The target is the purine-binding chemotaxis protein CheW from a Leptospiraceae bacterium.

Target sequence: MTRSQYLTFHLGSEDYGIEILNVKEIIQYSGVTNVPRTPDYVLGVINLRGNVVPVLDLLNLFGEDHIRQTKRTCIIIVEIEDAGEAMQAGLIVDEVDEVIGLGPDEIEKAPSFGSGTRTRFIKAMGKLGERFIILLDLTRIIAPDELHVFKDEGGGD

Starting nanobody, numbered sequentially along the chain: QVQLVESGGGLVQAGGSLRLSCAASGSILDINTMGWYRQAPGKQRDFLAVIGRSGRTDYADSVKGRFTISRDNAKNTAYLQMNSLKVEDTAVYYCAALDRGGVPRFYWGQGTQVTVSS

Computed backbone of the complex, before any changes:
Amino acid sequence: MTRSQYLTFHLGSEDYGIEILNVKEIIQYSGVTNVPRTPDYVLGVINLRGNVVPVLDLLNLFGEDHIRQTKRTCIIIVEIEDAGEAMQAGLIVDEVDEVIGLGPDEIEKAPSFGSGTRTRFIKAMGKLGERFIILLDLTRIIAPDELHVFKDEGGGD
Amino acid sequence: QVQLVESGGGLVQAGGSLRLSCAASGSILDINTMGWYRQAPGKQRDFLAVIGRSGRTDYADSVKGRFTISRDNAKNTAYLQMNSLKVEDTAVYYCAALDRGGVPRFYWGQGTQVTVSS
Repeated sequence: MTRSQYLTFHLGSEDYGIEILNVKEIIQYSGVTNVPRTPDYVLGVINLRGNVVPVLDLLNLFGEDHIRQTKRTCIIIVEIEDAGEAMQAGLIVDEVDEVIGLGPDEIEKAPSFGSGTRTRFIKAMGKLGERFIILLDLTRIIAPDELHVFKDEGGGD
Repeated sequence: QVQLVESGGGLVQAGGSLRLSCAASGSILDINTMGWYRQAPGKQRDFLAVIGRSGRTDYADSVKGRFTISRDNAKNTAYLQMNSLKVEDTAVYYCAALDRGGVPRFYWGQGTQVTVSS
């Protein structure tokens, strides 16, 4: 693993990080449009400058209750390239924290065993002093076939 | 609303130096983190350096030892001192900042061109 910069955030009882170069912007949460027959972790969609962007509830994706909204709730807009296609999504989080750098000596591979749905979305664990930061695999989060409905079915059933 | 304005770019000969500035302006700012990135034609944007509120810094390996980031918290301004410039450093240089004054906002500047000639 190479040195990278991460945007950190709080979600539930844990600290998470995503690569800063995949972050497009951070916006205040002000609601979503519900889309029927999407997975539970798809909270809904927003209109971001003419584009329909799914908003994902990561706690629910990890097998927990839905996130509770507060004054600090934000949506982190992310983008990745998967199979030559740009894919955007919003990640609803409890609170954005900071930008940090982590090098190889500060990152450990995610455990190969473990319980729960969350572990399949974890790329690695970062250590910053005594803090542990769960580094997420954005491709596994935002590129699965379930989110294809926003691009191919012409109406998001 | 926060605005980031980069300045200090331009044309310089290889081996020379430039100092870039990124000033954040807006109502009631609490700038947590400021950073510098660059994008050469046809390439993805690359990380260069970041500095936190406490002055803690981090650098990309490609520029460590040649580039120094600093900040003046009173002016909400970050600086990138670039020494021993190479033709490969030619790019548009972008500033980015995380503002935590109120609802967190992440901003990119418009960029400033740096051209290093042989």

All structures and effects on binding described here are computed estimates, and none has been tested by experiment.

What happens with Asp58→Asn in the binder, where the aspartate packs and forms a salt bridge with target Arg3 and hydrogen-bonds to target Gln5?

Prediction: The replacement is predicted to be strongly deleterious, and the mutant has no reliably modeled binding position. Asparagine is similar in size but uncharged, which suggests that the negative charge facing Arg3 matters. The starting design remains the parent sequence, the best so far, on which each mutant is built and against which it is judged.

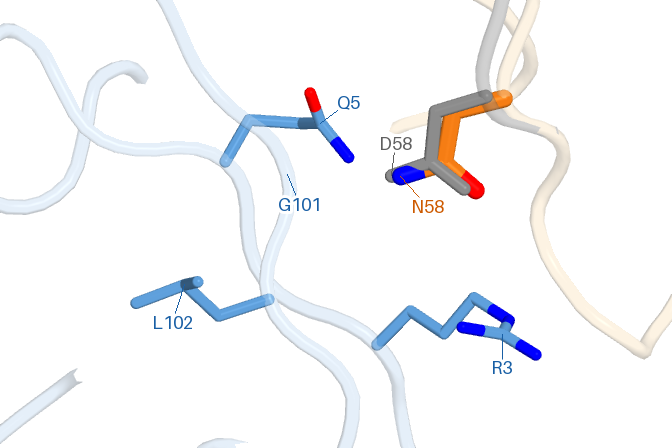
Asp58→Asn near target Arg3 and Gln5, with the old side chain in gray, the new one in orange and target residues in blue. Here and below, any dashes link polar atoms that lie close in one sampled model; the text goes by what most predictions agree on, which may be fewer bonds.

What about Asp58→Ile, Val103→Glu and Phe106→Tyr together? Asp58 pairs with target Arg3, Val103 rests on target Gln28, and Phe106 lies against target Ile20, Val23 and Ile26.

Prediction: This combination is predicted to destabilize the complex greatly, leaving its geometry uncertain. Losing the charge at 58 may be enough to explain that, so the other replacements cannot be judged separately.

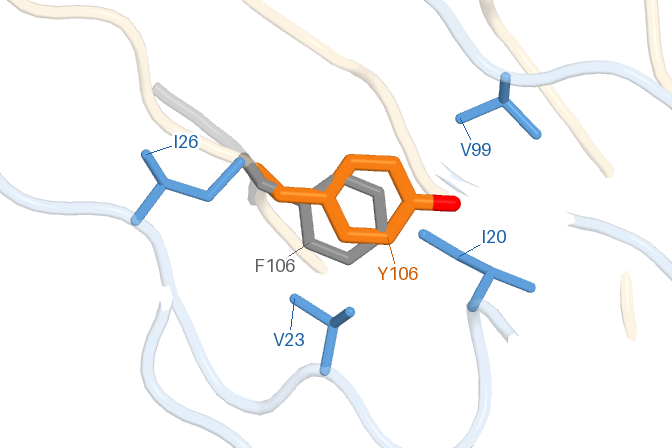
Phe106→Tyr beside target Ile20, Val23, Ile26 and Val99.

How do Thr33→Ile and Val50→Ala fare? Thr33, in the binder's CDR1 loop, contacts target Val99, while Val50 in CDR2 grazes target Gln5.

Prediction: A strongly deleterious effect is predicted, with no dependable arrangement of the two proteins. Extra bulk at 33 or a gap at 50 could disturb the fit.

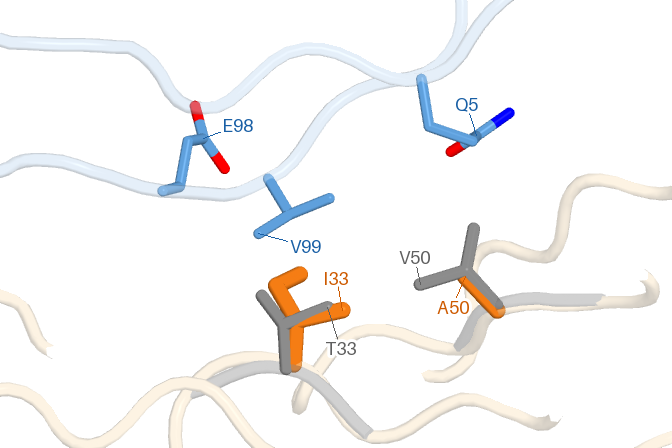
Thr33→Ile and Val50→Ala, overlaid on the parent's pose, with target Gln5, Glu98 and Val99.

What follows from Leu98→Gly, Pro104→Asp and Arg105→Met in CDR3? Leu98 sits against target Glu98 and Val99, Pro104 meets target Val96, and Arg105 brushes target Ile26, Ile27 and Gln28.

Prediction: The mutant is predicted to destabilize the complex severely and cannot be placed with confidence. Removing the leucine side chain and the proline ring plausibly costs both nonpolar packing and loop rigidity.

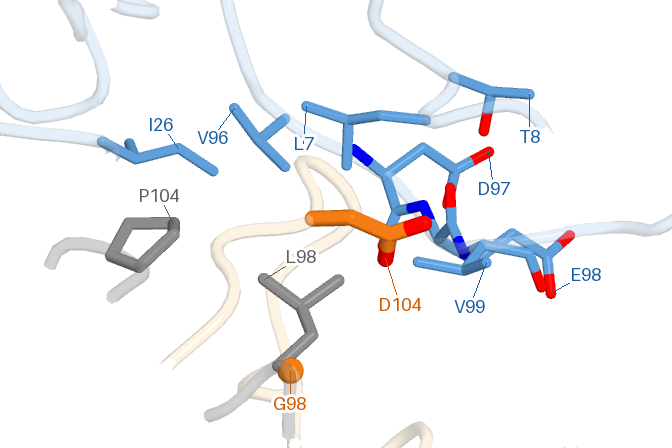
Leu98→Gly and Pro104→Asp, overlaid on the parent's pose, near target Val96, Glu98 and Val99.

What do Ile28→Gly and Asn32→His do in CDR1? Ile28 has no persistent target contact, and Asn32 only skims target Glu98 and Val99.

Prediction: The pair is predicted to be strongly beneficial, and both enter the parent sequence. His32 packs against target Glu98, while Gly28 makes no lasting contact. The histidine ring may offer a broader packing surface, or glycine may let the loop settle differently; their contributions are not separated.

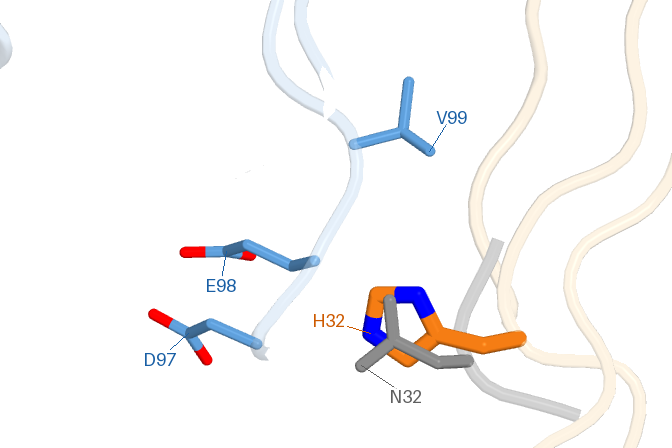
Asn32→His beside target Asp97, Glu98 and Val99.

What is the effect of Phe106→Asn, given that the ring now contacts target Ile20, Val23, Glu25 and Ile26?

Prediction: This replacement alone is predicted to destabilize the complex greatly, and no convincing binding mode emerges. A small polar amide probably cannot cover this largely hydrophobic patch as the ring does.

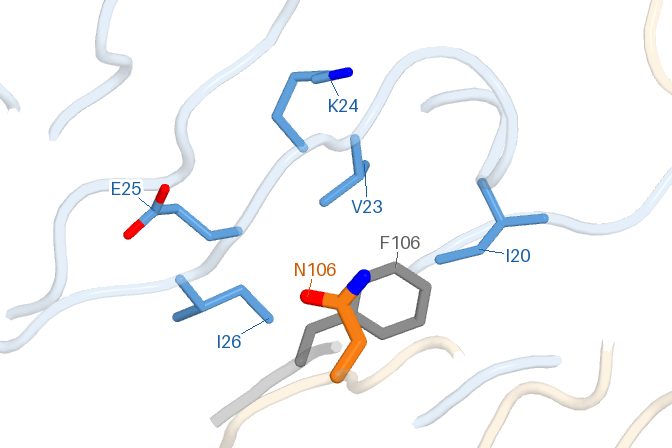
Phe106→Asn among target Ile20, Val23, Glu25 and Ile26.

What does Gly52→Lys do at a CDR2 position that has no regular contact with the target?

Prediction: It is predicted to stabilize the complex and is carried forward. Lys52 forms a salt bridge with target Glu98 and a hydrogen bond to the backbone of target Val99. Elsewhere, binder Trp108 shifts from target Leu21 to Ile20. The long, positive side chain probably helps by reaching polar groups that glycine cannot.

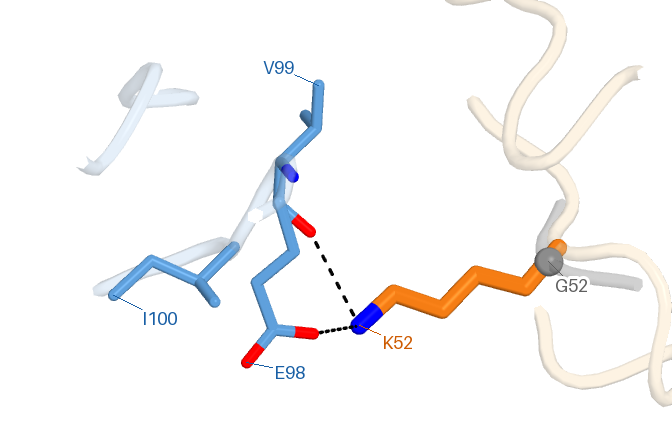
Gly52→Lys with target Glu98, Val99 and Ile100.

How does the binder respond to Ser54→Asp, Arg100→Leu and Arg105→Gly? Ser54 has no steady partner, Arg100 hydrogen-bonds to the backbone of target Val96 and Asp97, and Arg105 grazes target Ile26.

Prediction: The set is predicted to be beneficial, so all three join the parent sequence. Asp54 stays unengaged, Leu100 only brushes Val96 and Asp97, and Gly105 still grazes Ile26. Binder Leu98 gains contact with target Leu7, and binder Pro104 moves from target Val96 to Cys74. The new residues' own contacts do not explain the gain, which may come from a resettling of CDR3.

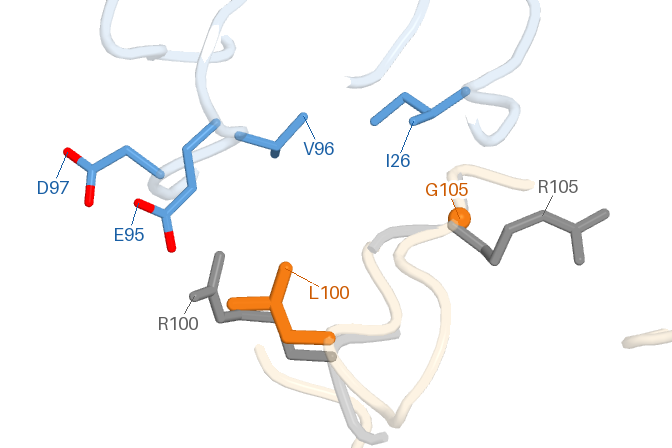
Arg100→Leu and Arg105→Gly near target Ile26, Val96 and Asp97.

What about Pro104→Leu, with the proline now resting on target Cys74?

Prediction: The replacement is predicted to be deleterious and is not kept. Leu104 reaches target Ile26 and Val96, but binder Val103 loses its contact with target Gln28. Proline may hold the loop in a shape worth more than the new hydrophobic packing.

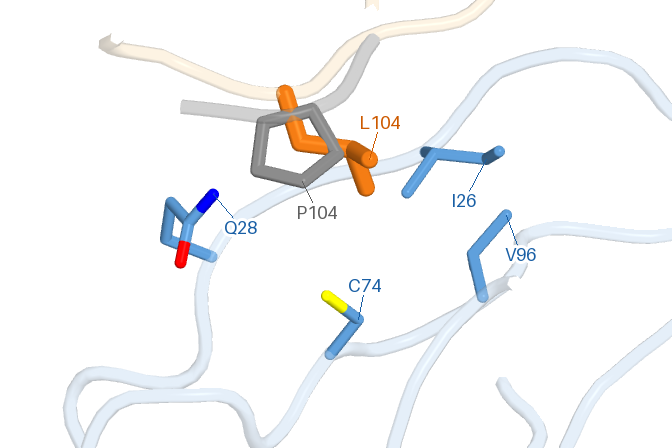
Pro104→Leu with target Ile26, Gln28, Cys74 and Val96.

What if Lys52→Val accompanies Phe106→Lys? Lys52 bonds with target Glu98 and the Val99 backbone, and Phe106 covers target Ile20, Val23, Glu25 and Ile26.

Prediction: Severe destabilization is predicted, without a trustworthy model of the interface. Valine cannot make the polar bonds of Lys52, and lysine at 106 would bring a charge onto a mostly nonpolar surface. Either could contribute.

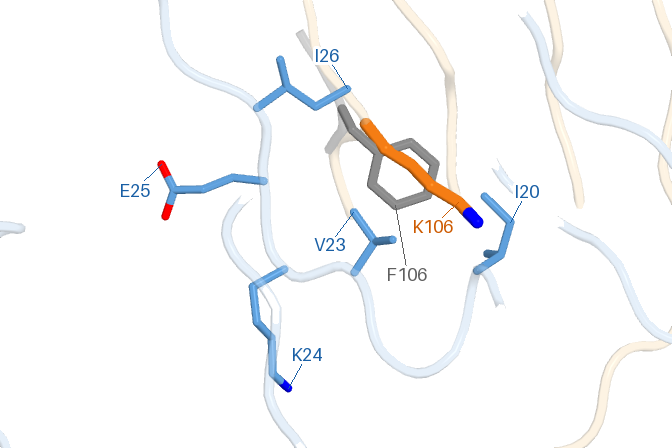
Phe106→Lys, overlaid on the parent's pose, among target Ile20, Val23, Glu25 and Ile26.

What comes of His32→Tyr, Asp58→Gln and Leu100→Asn? His32 leans on target Glu98, Asp58 engages target Arg3 and Gln5, and Leu100 lightly touches target Val96 and Asp97.

Prediction: Together they are predicted to be strongly deleterious. Asn100 packs against Val96 and Asp97 and hydrogen-bonds to the latter's backbone, but Tyr32 disengages and Gln58 merely skims target Arg3, Gln5 and Gly101. Binder Thr33, Val50 and Val103 also lose their packing. The missing salt bridge is a likely contributor, as with Asp58→Asn.

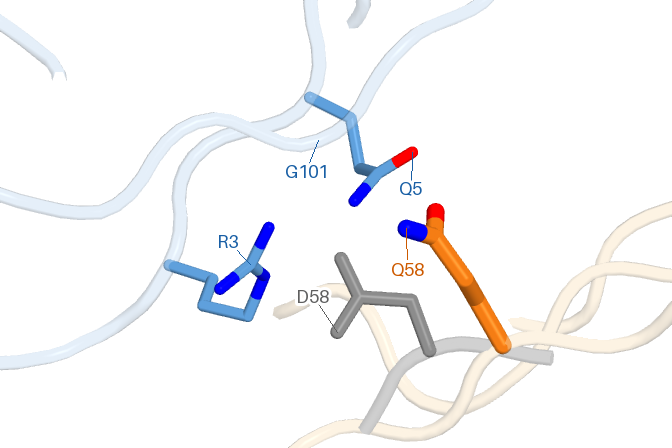
Asp58→Gln near target Arg3, Gln5 and Gly101.

How do His32→Leu, Arg56→Gly and Gly102→Asp affect the complex? Of the old residues, only His32 has a steady partner, target Glu98.

Prediction: The mutant is predicted to be roughly neutral, and the parent sequence stays. None of the new residues holds a target contact. Binder Leu100 gains packing with target Val96, while binder Val50 loses its packing with target Gln5 and Lys52 loses its salt bridge. Neither that bridge nor the His32 contact therefore seems indispensable, although other changes may compensate.

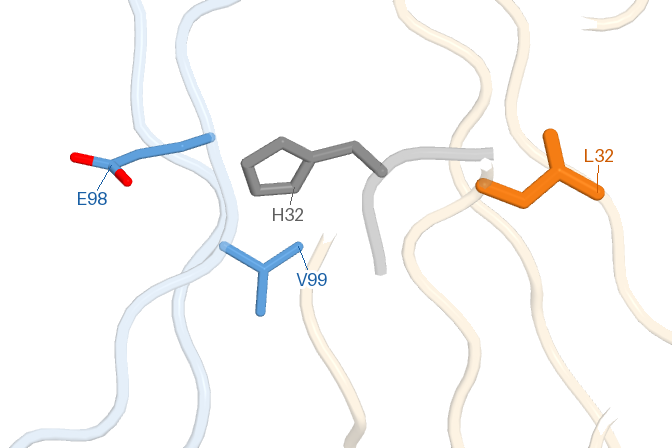
His32→Leu beside target Glu98 and Val99.

What happens when Asp58→Asn is paired with Leu98→Val? Asp58 holds target Arg3 and Gln5, and Leu98 nestles against target Leu7, Glu98 and Val99.

Prediction: The pair is predicted to destabilize the complex greatly, and the binder's placement becomes uncertain. Asp58→Asn was strongly deleterious alone in the earlier model, so this says little about valine at 98.

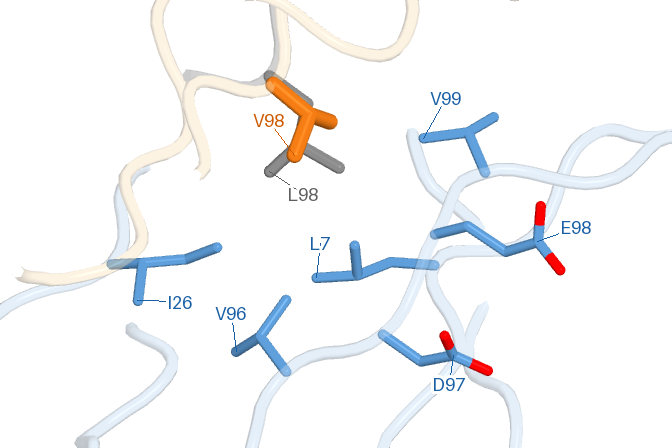
Leu98→Val with target Leu7, Glu98 and Val99.

What about His32→Arg with Gly105→Phe, where His32 contacts target Glu98 and Gly105 just reaches target Ile26?

Prediction: This mutant is predicted to be deleterious. Arg32 forms no lasting contact despite the nearby glutamate, Phe105 still only brushes Ile26, and binder Trp108 loses its packing with target Ile20. The larger side chains may disturb the loops without finding partners of their own.

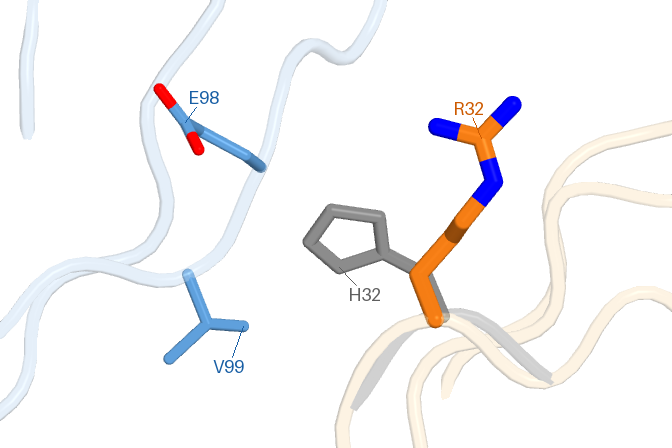
His32→Arg beside target Glu98 and Val99.

How do Asp58→Leu and Leu98→Lys fare, replacing the partner of target Arg3 and Gln5 and that of target Leu7, Glu98 and Val99?

Prediction: They are predicted to be strongly deleterious, yielding no credible bound arrangement. Both sites probably become mismatched, since leucine cannot form the salt bridge and lysine puts a charge where a nonpolar side chain was packed.

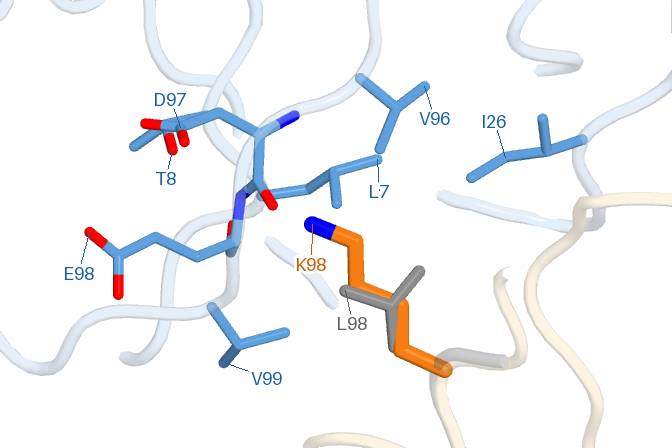
Leu98→Lys, overlaid on the parent's pose, near target Leu7, Glu98 and Val99.

What does Leu98→Pro do alone, at the position touching target Leu7, Glu98 and Val99?

Prediction: It is predicted to destabilize the complex greatly. Pro98 keeps only the Val99 contact, and target Glu98 also loses its packing with binder His32 and its salt bridge with binder Lys52. Proline lacks leucine's reach and may distort the backbone at the base of CDR3.

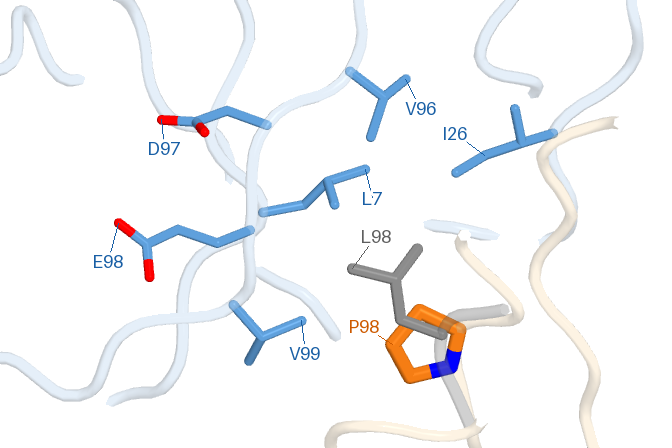
Leu98→Pro with target Leu7, Glu98 and Val99.

What results from Leu98→Gln with Phe106→Tyr? Leu98 meets target Leu7, Glu98 and Val99, while Phe106 lies on target Ile20, Val23, Glu25 and Ile26.

Prediction: A strongly deleterious effect is predicted. Gln98 trades packing for a hydrogen bond to the backbone of target Asp97, and Tyr106 contacts target Ile20, Ile26 and Val99. Binder His32 and Pro104 lose their packing with target Glu98 and Cys74, respectively. Added polarity seems ill suited to this region, though neither replacement is tested alone.

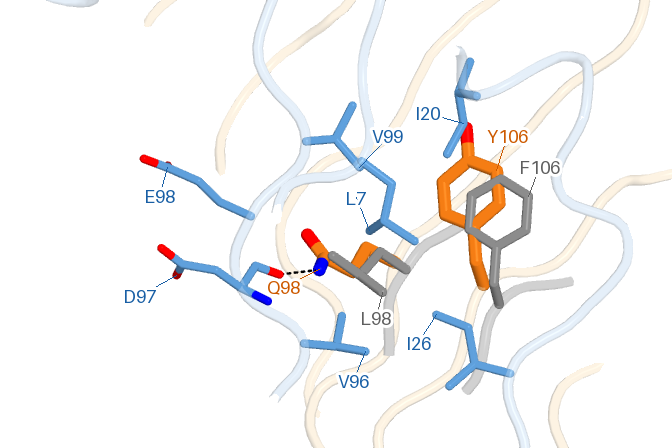
Leu98→Gln and Phe106→Tyr among target Leu7, Ile20, Ile26, Asp97 and Val99.

Which design comes out best overall?

It carries Ile28→Gly, Asn32→His, Gly52→Lys, Ser54→Asp, Arg100→Leu and Arg105→Gly, which together are predicted to be strongly beneficial relative to the start.

Final sequence: QVQLVESGGGLVQAGGSLRLSCAASGSGLDIHTMGWYRQAPGKQRDFLAVIKRDGRTDYADSVKGRFTISRDNAKNTAYLQMNSLKVEDTAVYYCAALDLGGVPGFYWGQGTQVTVSS

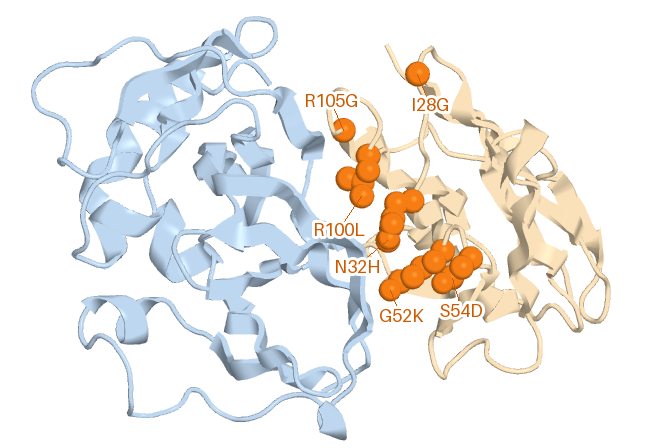
The whole final complex, with the target in pale blue, the binder in pale orange and side chains that differ from the start as orange spheres.

What does this target want from a binder?

The predictions favor hydrophobic packing supported by well-placed charges. On the binder, that means phenylalanine at 106 over target Ile20, Val23 and Ile26, leucine at 98 against target Leu7, Glu98 and Val99, and aspartate at 58 facing target Arg3 and Gln5. They also favor lysine at 52, within reach of target Glu98 and the Val99 backbone, and proline at 104. Binder Thr33 and the framework residues Tyr37, Arg45, Phe47 and Trp108 supply further modeled packing. Gly28 with His32, and Asp54 with Leu100 and Gly105, are supported only as groups.

The predictions argue against removing the charge at 58, putting a small polar residue at 106 or placing proline at 98. Other polar or charged residues at 98 and 106 also fare poorly, though only in combinations. A new contact is not expected to help reliably when it comes at the cost of existing ones.